Designing a nanobody against CutA

The surface this nanobody covers on the divalent-cation tolerance protein CutA, from Verrucomicrobiota, takes in the end of a helix, the loop that follows it and some neighboring strands. All structures and binding outcomes here are computed, not measured.

Target sequence: MKLALTTFATQEEAAAVVRQLLEERVIACGTILPPARSLYVWHGKVEDSTESVVLLKTGASRLDDLRERLLALHPYDTPEFVVLDPETASPAYLAWVRQSCGE

Starting nanobody: EVQLVESGGGLVQAGGSLRLSCAASGRSISEFSMGWFRQAPGKERTFVARIKATDGRTYYADSVKGRFTISRDNAKNTVYLQMNSLKPEDTAIYYCAAADALDPHGIFDYWGQGTQVTVSS

Predicted structure:
Amino acid sequence: MKLALTTFATQEEAAAVVRQLLEERVIACGTILPPARSLYVWHGKVEDSTESVVLLKTGASRLDDLRERLLALHPYDTPEFVVLDPETASPAYLAWVRQSCGE
Amino acid sequence: EVQLVESGGGLVQAGGSLRLSCAASGRSISEFSMGWFRQAPGKERTFVARIKATDGRTYYADSVKGRFTISRDNAKNTVYLQMNSLKPEDTAIYYCAAADALDPHGIFDYWGQGTQVTVSS
Repeated sequence: MKLALTTFATQEEAAAVVRQLLEERVIACGTILPPARSLYVWHGKVEDSTESVVLLKTGASRLDDLRERLLALHPYDTPEFVVLDPETASPAYLAWVRQSCGE
Repeated sequence: EVQLVESGGGLVQAGGSLRLSCAASGRSISEFSMGWFRQAPGKERTFVARIKATDGRTYYADSVKGRFTISRDNAKNTVYLQMNSLKPEDTAIYYCAAADALDPHGIFDYWGQGTQVTVSS
């Protein structure tokens, strides 16, 4: 399985995109975290924005499809898409993830 | 810097239509994701619609889906909000906003002064 991090401006936008990705079976789950603050430098200033962090869980074979669909659906022009490779996952959970993505 | 000026607000009866315009100057709107927000009296400013710079894909708040249409004309450096089937709850100050397409956090850094829309029952 793979994890992917992305961010949205609001919980509502995050939920809409996660729902669509679930319907397309390119993810098994999208966990929307509580609102977070993103601090970063932009044009010489420290920005402080409120964002919704999403952890997407998918089968390893679906990662390219997920990238394509997330980038197409995402409201940002330059969205975050950062992939994490889990060292391990519990066998029953991994089986559920694979089945949910049609693996 | 980009400057944004809204126009086209006014008083309209429920069921009516209005078209808001947002004229941009200083930079091309082709560099930005453009959006409309609104603020009702005594309420926080809320999202209405967004259109991406990169592919023109549009996004709407659930309360306006099917009634409002955002569009852009890069040649005129102008963004529009077509508002149909207006309801009293659409009464608000409407703000145009711009988010730099290259900013990975999608912040709307540039805001217009707003235009009042009043929908009477």

Residues are numbered sequentially along each chain, without an antibody numbering scheme. The binder's CDR2 loop meets the target from L71 to D77, while CDR3 reaches target Y76 to T78 and the strand residues Y40, W42 and E51. Every replacement is made in the binder, and each mutant is built on and compared with the incumbent, the best design so far.

1. What happens with S33L in CDR1 and G106I in CDR3? The mutant ranks lower. Like the serine, L33 only grazes the target loop. I106 rests on target Y76, which the glycine merely brushed, and hydrogen-bonds to target S49 through backbone. Despite these and other gains, binder H105 loses its backbone hydrogen bond to target Y76, so the added bulk may unsettle CDR3.

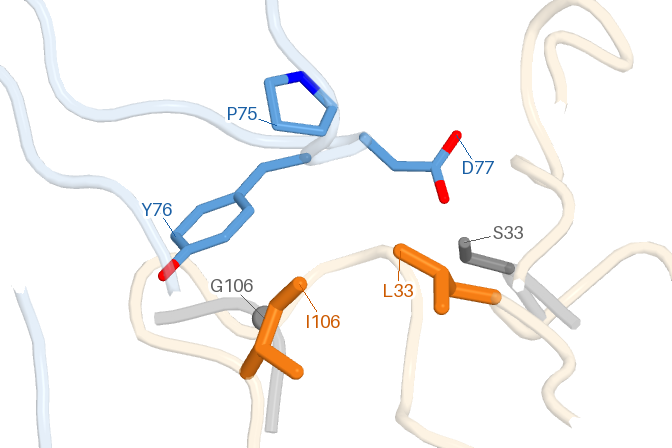
G106I and S33L with target P75, Y76 and D77, showing old side chains in gray, new ones in orange and target residues in blue. Throughout, dashed lines are the polar contacts of just the one model drawn; the description keeps to bonds found in a majority of the models.

2. How does H105L in CDR3 fare? Predicted binding is much weaker. The histidine lies against target S38, Y40 and E51, and makes a backbone hydrogen bond to target Y76. The leucine mutant cannot be placed reliably, so its contacts are unknown. A purely hydrophobic side chain plausibly suits this partly polar site poorly.

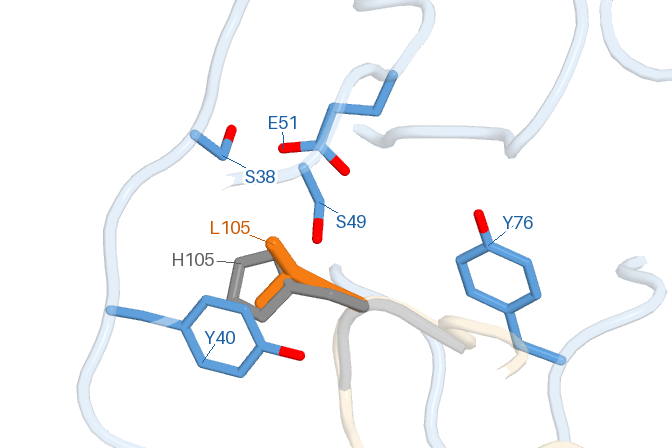
H105L with target S38, Y40, S49, E51 and Y76.

3. What follows from P104G and D109V, both in CDR3? The calculation disfavors the pair. Valine removes a negative charge near target E47, which ought to help. Glycine, however, gives up the proline's light contacts with target T7, W42 and E80. A more flexible loop could be the cost, though neither replacement is tested alone.

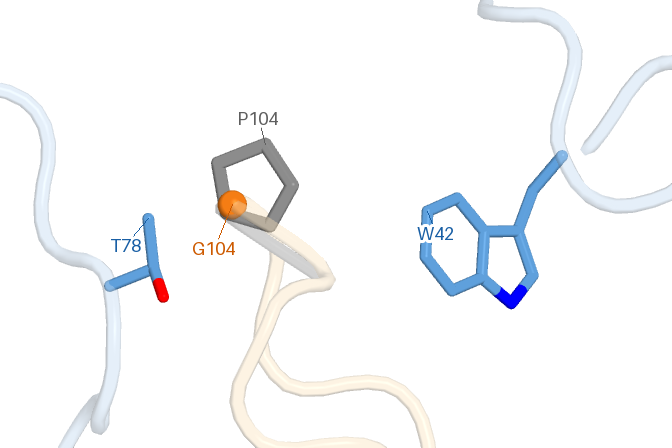
P104G with target W42 and T78.

4. What does I107K in CDR3 do? This mutant is predicted to bind more tightly. The isoleucine only skims target Y40, E47 and S49, whereas lysine forms a salt bridge with target E47 and a hydrogen bond to the backbone of target D48. A long, positive side chain appears to suit this acidic stretch, and the mutant becomes the incumbent.

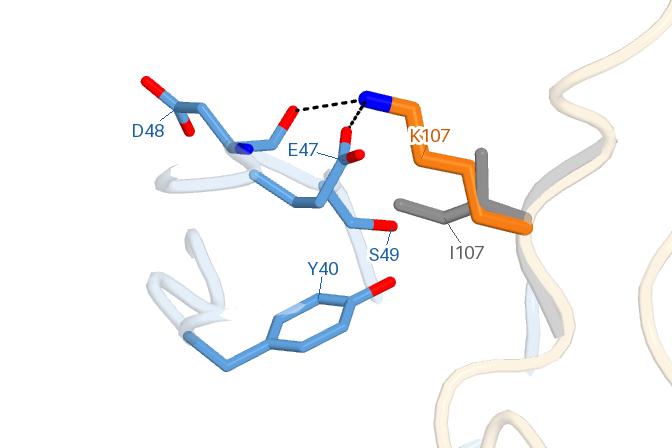
I107K with target Y40, E47, D48 and S49.

5. What comes of K52I in CDR2 together with H105K in CDR3? The predicted effect is strongly negative. K105 makes salt bridges with target E51 and E80. But I52 retains only the contact with target P75, losing the lysine's contact with target D77 and its hydrogen bond to the target H74 backbone. Either replacement could be responsible, and new salt bridges clearly do not guarantee a gain.

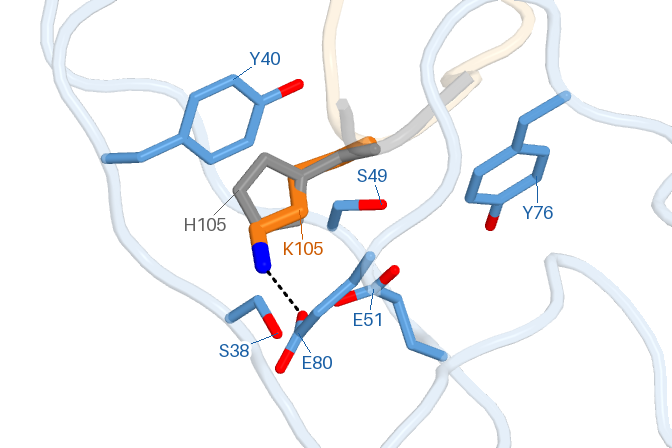
H105K with target S38, Y40, S49, E51, Y76 and E80.

6. Where do S33A in CDR1 and D103N in CDR3 leave the design? It ranks higher, and both replacements are carried forward. Position 33 still just brushes target D77. N103 keeps the aspartate's hydrogen bond to target Y40 and its contact with target W42, though it lies less closely against Y40. Shedding a negative charge on an acidic surface may help, but the credit cannot be divided.

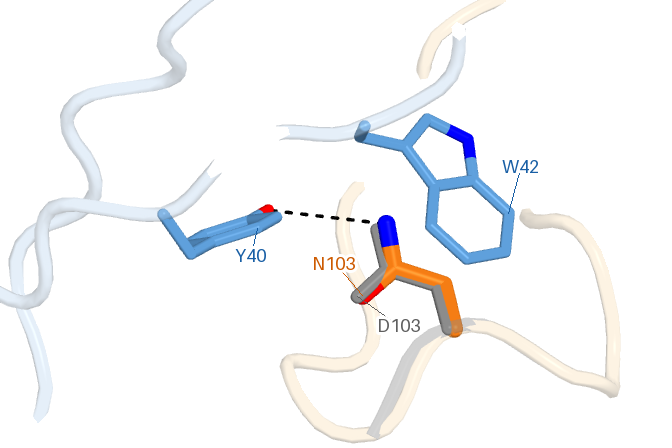
D103N with target Y40 and W42.

7. What is the effect of R50K in CDR2 with D100S in CDR3? Predicted binding is about the same, so the incumbent stays. Lysine reproduces the arginine's salt bridge with target E13 and its contact with target P75, suggesting that either positive residue can serve. S100 touches target W42 more lightly than the aspartate does, while binder D109 gains a hydrogen bond to that tryptophan.

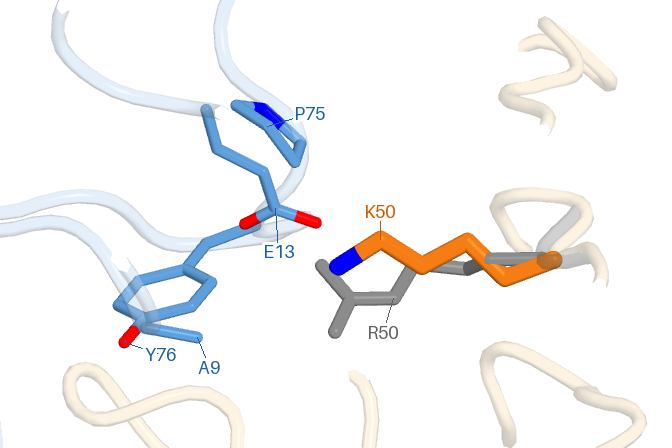
R50K with target A9, E13, P75 and Y76.

8. How do R57K in CDR2 and H105W in CDR3 perform? The mutant is predicted to bind more weakly. K57 loosens the arginine's contact with target L73. W105 keeps the contacts with target Y40 and Y76 but loses the histidine's packing and hydrogen bond with target E51. Binder N103 also loses its bond to target Y40, hinting that the larger ring disturbs its neighbors.

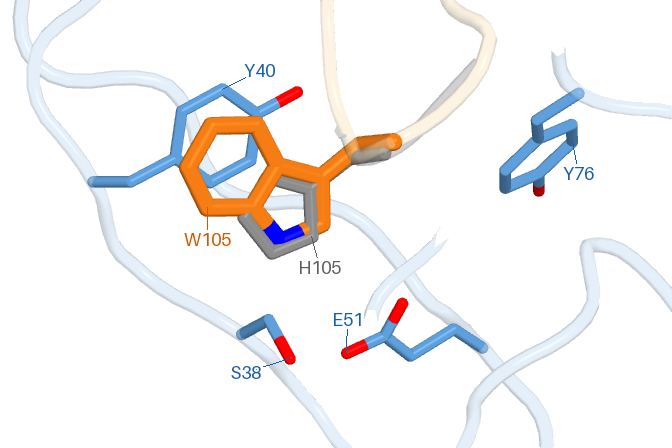
H105W with target S38, Y40, E51 and Y76.

9. What about N103T in CDR3? It is disfavored by the calculation. Threonine still sits against target W42 but lacks the asparagine's hydrogen bond to target Y40, and binder R57 slips off target L73. The short, branched side chain probably puts its polar group in a less useful place.

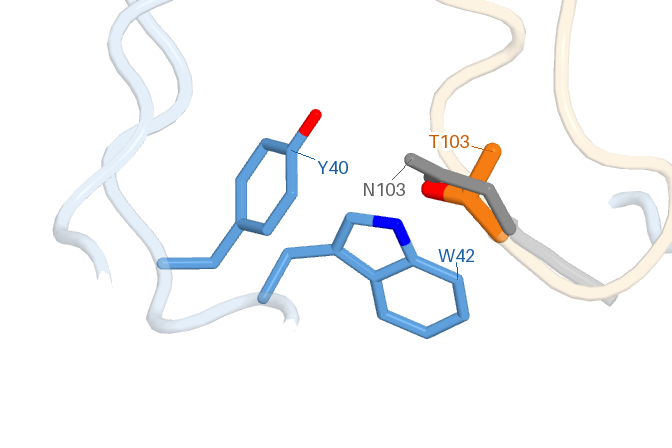
N103T with target Y40 and W42.

10. What results from Y59H in CDR2 plus N103F in CDR3? This mutant ranks far lower. H59 keeps the tyrosine's hydrogen bond to the target L73 backbone, but loses the one to target H74 and the contact with target P75. F103 trades a hydrogen bond to target Y40 for packing, and binder R57 ends up near the like charge of target R69. Any of these may contribute.

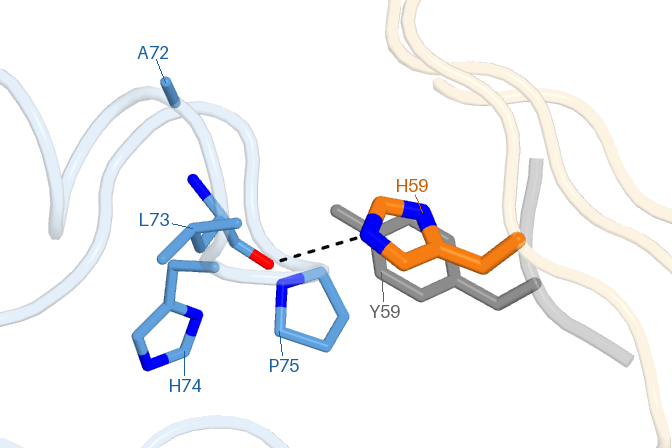
Y59H with target A72, L73, H74 and P75.

11. How does CDR2 respond to K52R and Y59P? Predicted binding is weaker. Arginine preserves the lysine's contacts and adds a hydrogen bond to the target Y76 backbone. Proline still meets target P75 but has no hydroxyl to bond with the backbone of target L73 and H74, which makes it the likelier cause.

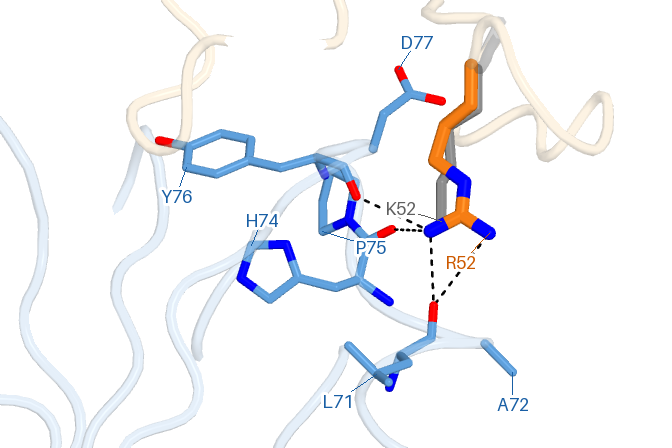
K52R with target L71, A72, H74, P75, Y76 and D77.

12. What do E31D in CDR1 and D55N in CDR2 bring? The predicted effect is positive, giving a new incumbent. Neither residue at position 31 touches the target consistently. D55 only grazes target A72, whereas N55 hydrogen-bonds to its backbone, and binder K52 now does too. An amide can donate a hydrogen bond to the exposed carbonyls at a helix end, as a carboxylate cannot, so D55N is the more plausible contributor.

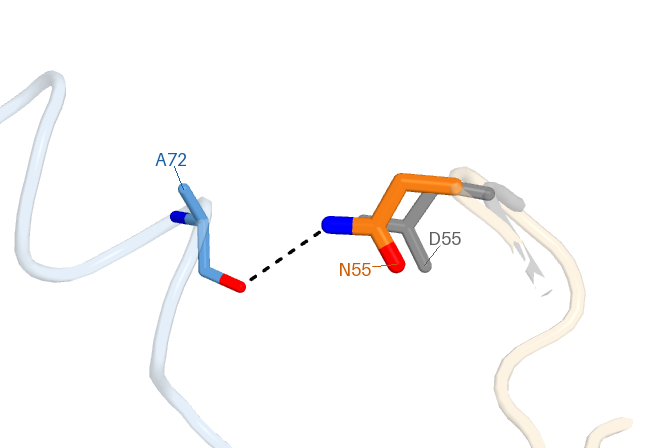
D55N with target A72.

13. What happens on making N55F in CDR2 and N103M in CDR3? The calculation strongly disfavors the mutant. F55 has no lasting contact with the target, and the hydrogen bonds from binder positions 55 and 52 to target A72 both disappear. M103 adds packing against target Y40 to the existing contact with target W42, but this apparently cannot make up for the polar losses.

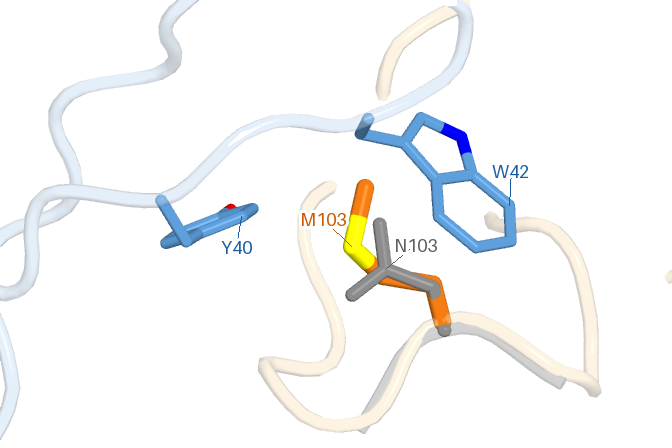
N103M with target Y40 and W42.

14. How do A33I in CDR1 and Y59W in CDR2 compare with the incumbent? Together they rank lower. I33 reaches target Y76, where the alanine only brushed target D77. W59 stays against target P75 but forfeits the tyrosine's hydrogen bonds to the backbone of target L73 and H74. An aromatic ring alone seems insufficient here.

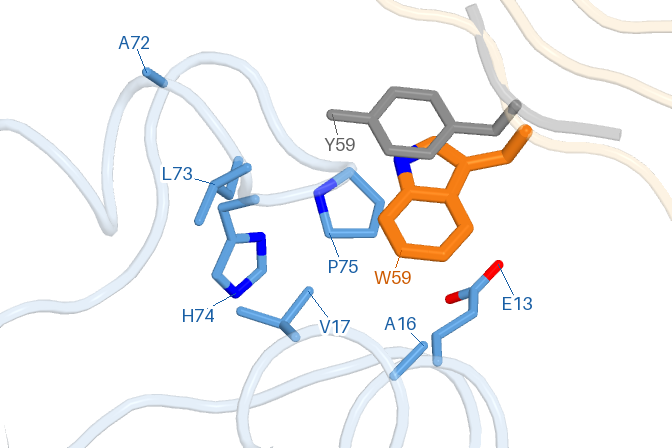
Y59W with target E13, A16, V17, A72, L73, H74 and P75.

15. What is the outcome of Y59K in CDR2 with A101E in CDR3? The mutant is predicted to bind more weakly. K59 holds none of the tyrosine's contacts with target L73, H74 and P75. E101 keeps the alanine's contacts and adds backbone hydrogen bonding with target T78, but brings a negative charge beside target D77. Both replacements could carry a cost.

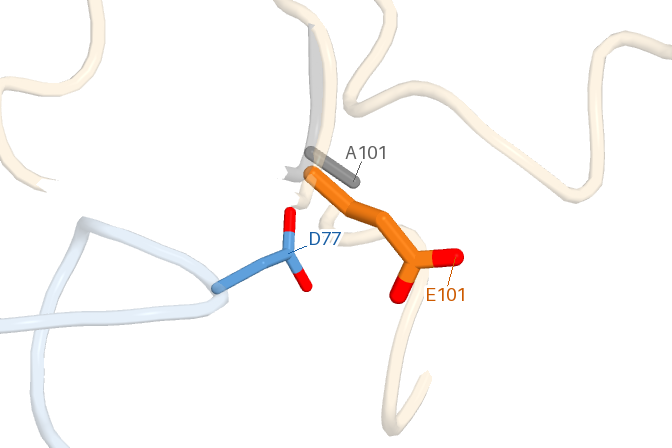
A101E with target D77.

16. What does D100S in CDR3 do on its own? The ranking is essentially unchanged, and the incumbent remains. Serine lies against target W42 just as aspartate does, so this contact does not seem to need the charge. Removing an acid is therefore no automatic gain, even on this surface.

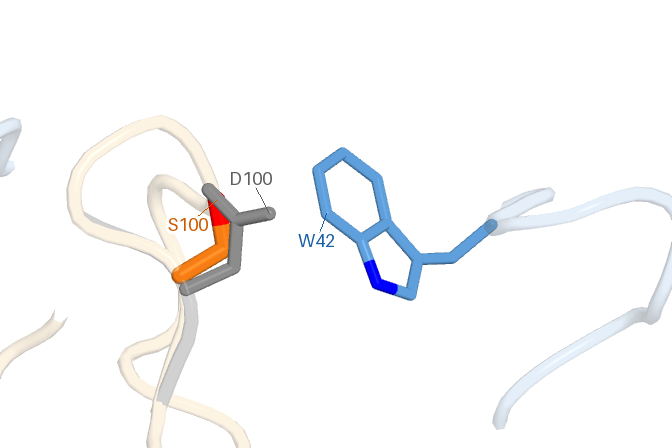
D100S with target W42.

17. What follows R50I in CDR2 and N103L in CDR3? The predicted effect is negative. I50 loses both the salt bridge with target E13 and the contact with target P75, and binder K52 gives up its bond to target A72. L103 adds packing against target Y40 while staying on target W42. The lost charge pair is a plausible cause, although the leucine may share the blame.

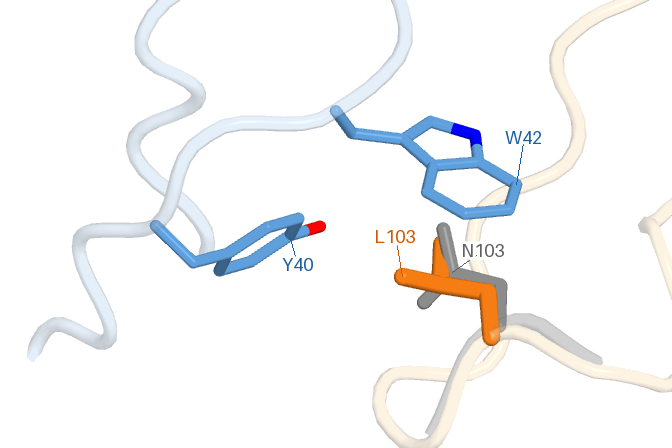
N103L with target Y40 and W42.

18. How do K52H in CDR2 and D100H in CDR3 turn out? Predicted binding is far weaker. H100 keeps the contact with target W42. H52 hydrogen-bonds along target H74 to D77 but abandons the lysine's bonds to the backbone of target L71 and A72. Histidine is shorter and mostly neutral, so it may be a poor substitute at the helix end, though its effect is not isolated.

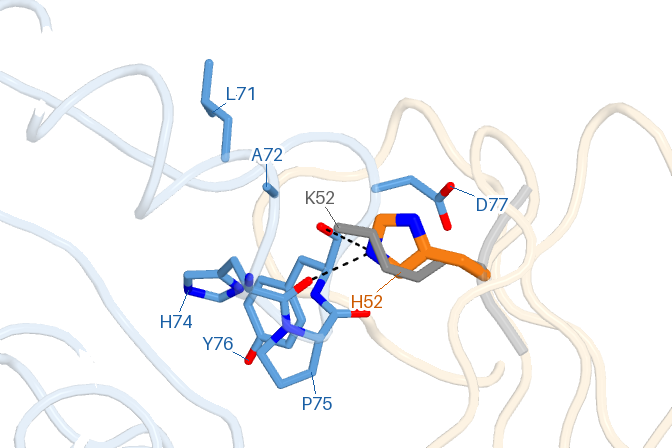
K52H with target L71, A72, H74, P75, Y76 and D77.

19. What changes with T54Y in CDR2 and P104S in CDR3? The mutant ranks about level with the incumbent and is not kept. Y54 loses the threonine's side-chain hydrogen bond to target D77 but retains the backbone bond and the packing. Like the proline, S104 only skims target T78, E80 and their neighbors. Both positions may have some latitude, unless opposing effects cancel.

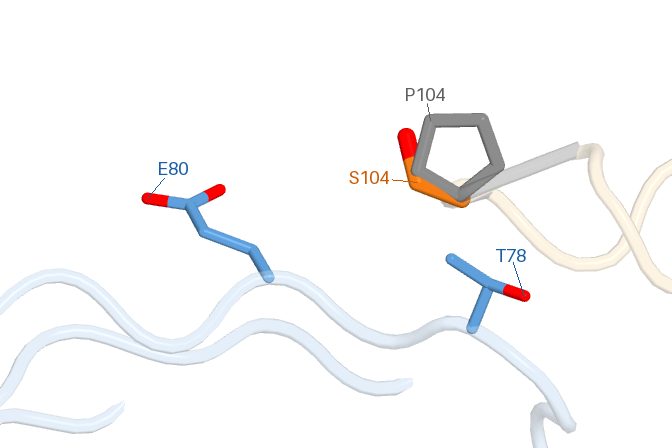
P104S with target T78 and E80.

The best design is the incumbent from mutant 12, carrying E31D, S33A, D55N, D103N and I107K. It ranks far higher than the starting nanobody, and its interface is predicted with confidence.

Final nanobody: EVQLVESGGGLVQAGGSLRLSCAASGRSISDFAMGWFRQAPGKERTFVARIKATNGRTYYADSVKGRFTISRDNAKNTVYLQMNSLKPEDTAIYYCAAADALNPHGKFDYWGQGTQVTVSS

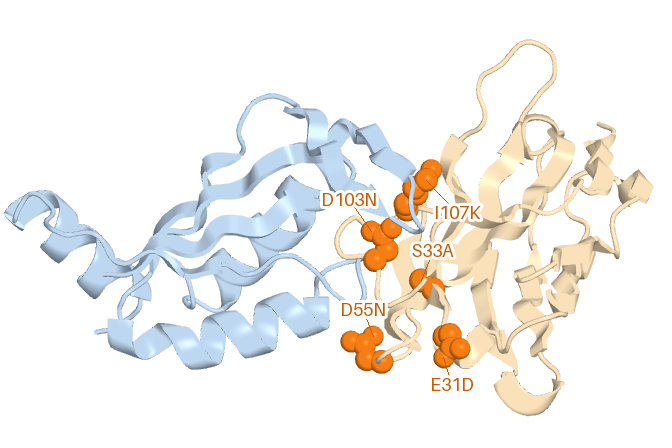
The whole final complex, with the target in pale blue, the binder in pale orange and the side chains that differ from the start as orange spheres.

What does this target want from a binder? Along target L71 to H74, the predictions favor hydrogen-bond donors facing the backbone: binder K52, N55 and Y59, whose ring also covers target P75. Every mutant that replaces Y59 ranks lower, though always with a second replacement present. Binder A53, T54 and A101 hold target D77 and T78, largely through backbone hydrogen bonds.

The predictions also favor positive partners for the target's glutamates, with lysine at binder position 107 for E47 and arginine or lysine at 50 for E13. On the strands, they favor histidine at binder position 105, against target Y40 and E51, and asparagine at 103, against target W42. Binder position 100 accepts aspartate or serine.

They disfavor leucine at 105 and threonine at 103. On the less certain evidence of paired replacements, it is also best to avoid bulk at 33 and hydrophobic side chains at 50, 52, 55 and 103. Across these mutants, extra packing generally fails to repay the loss of a well-placed polar contact.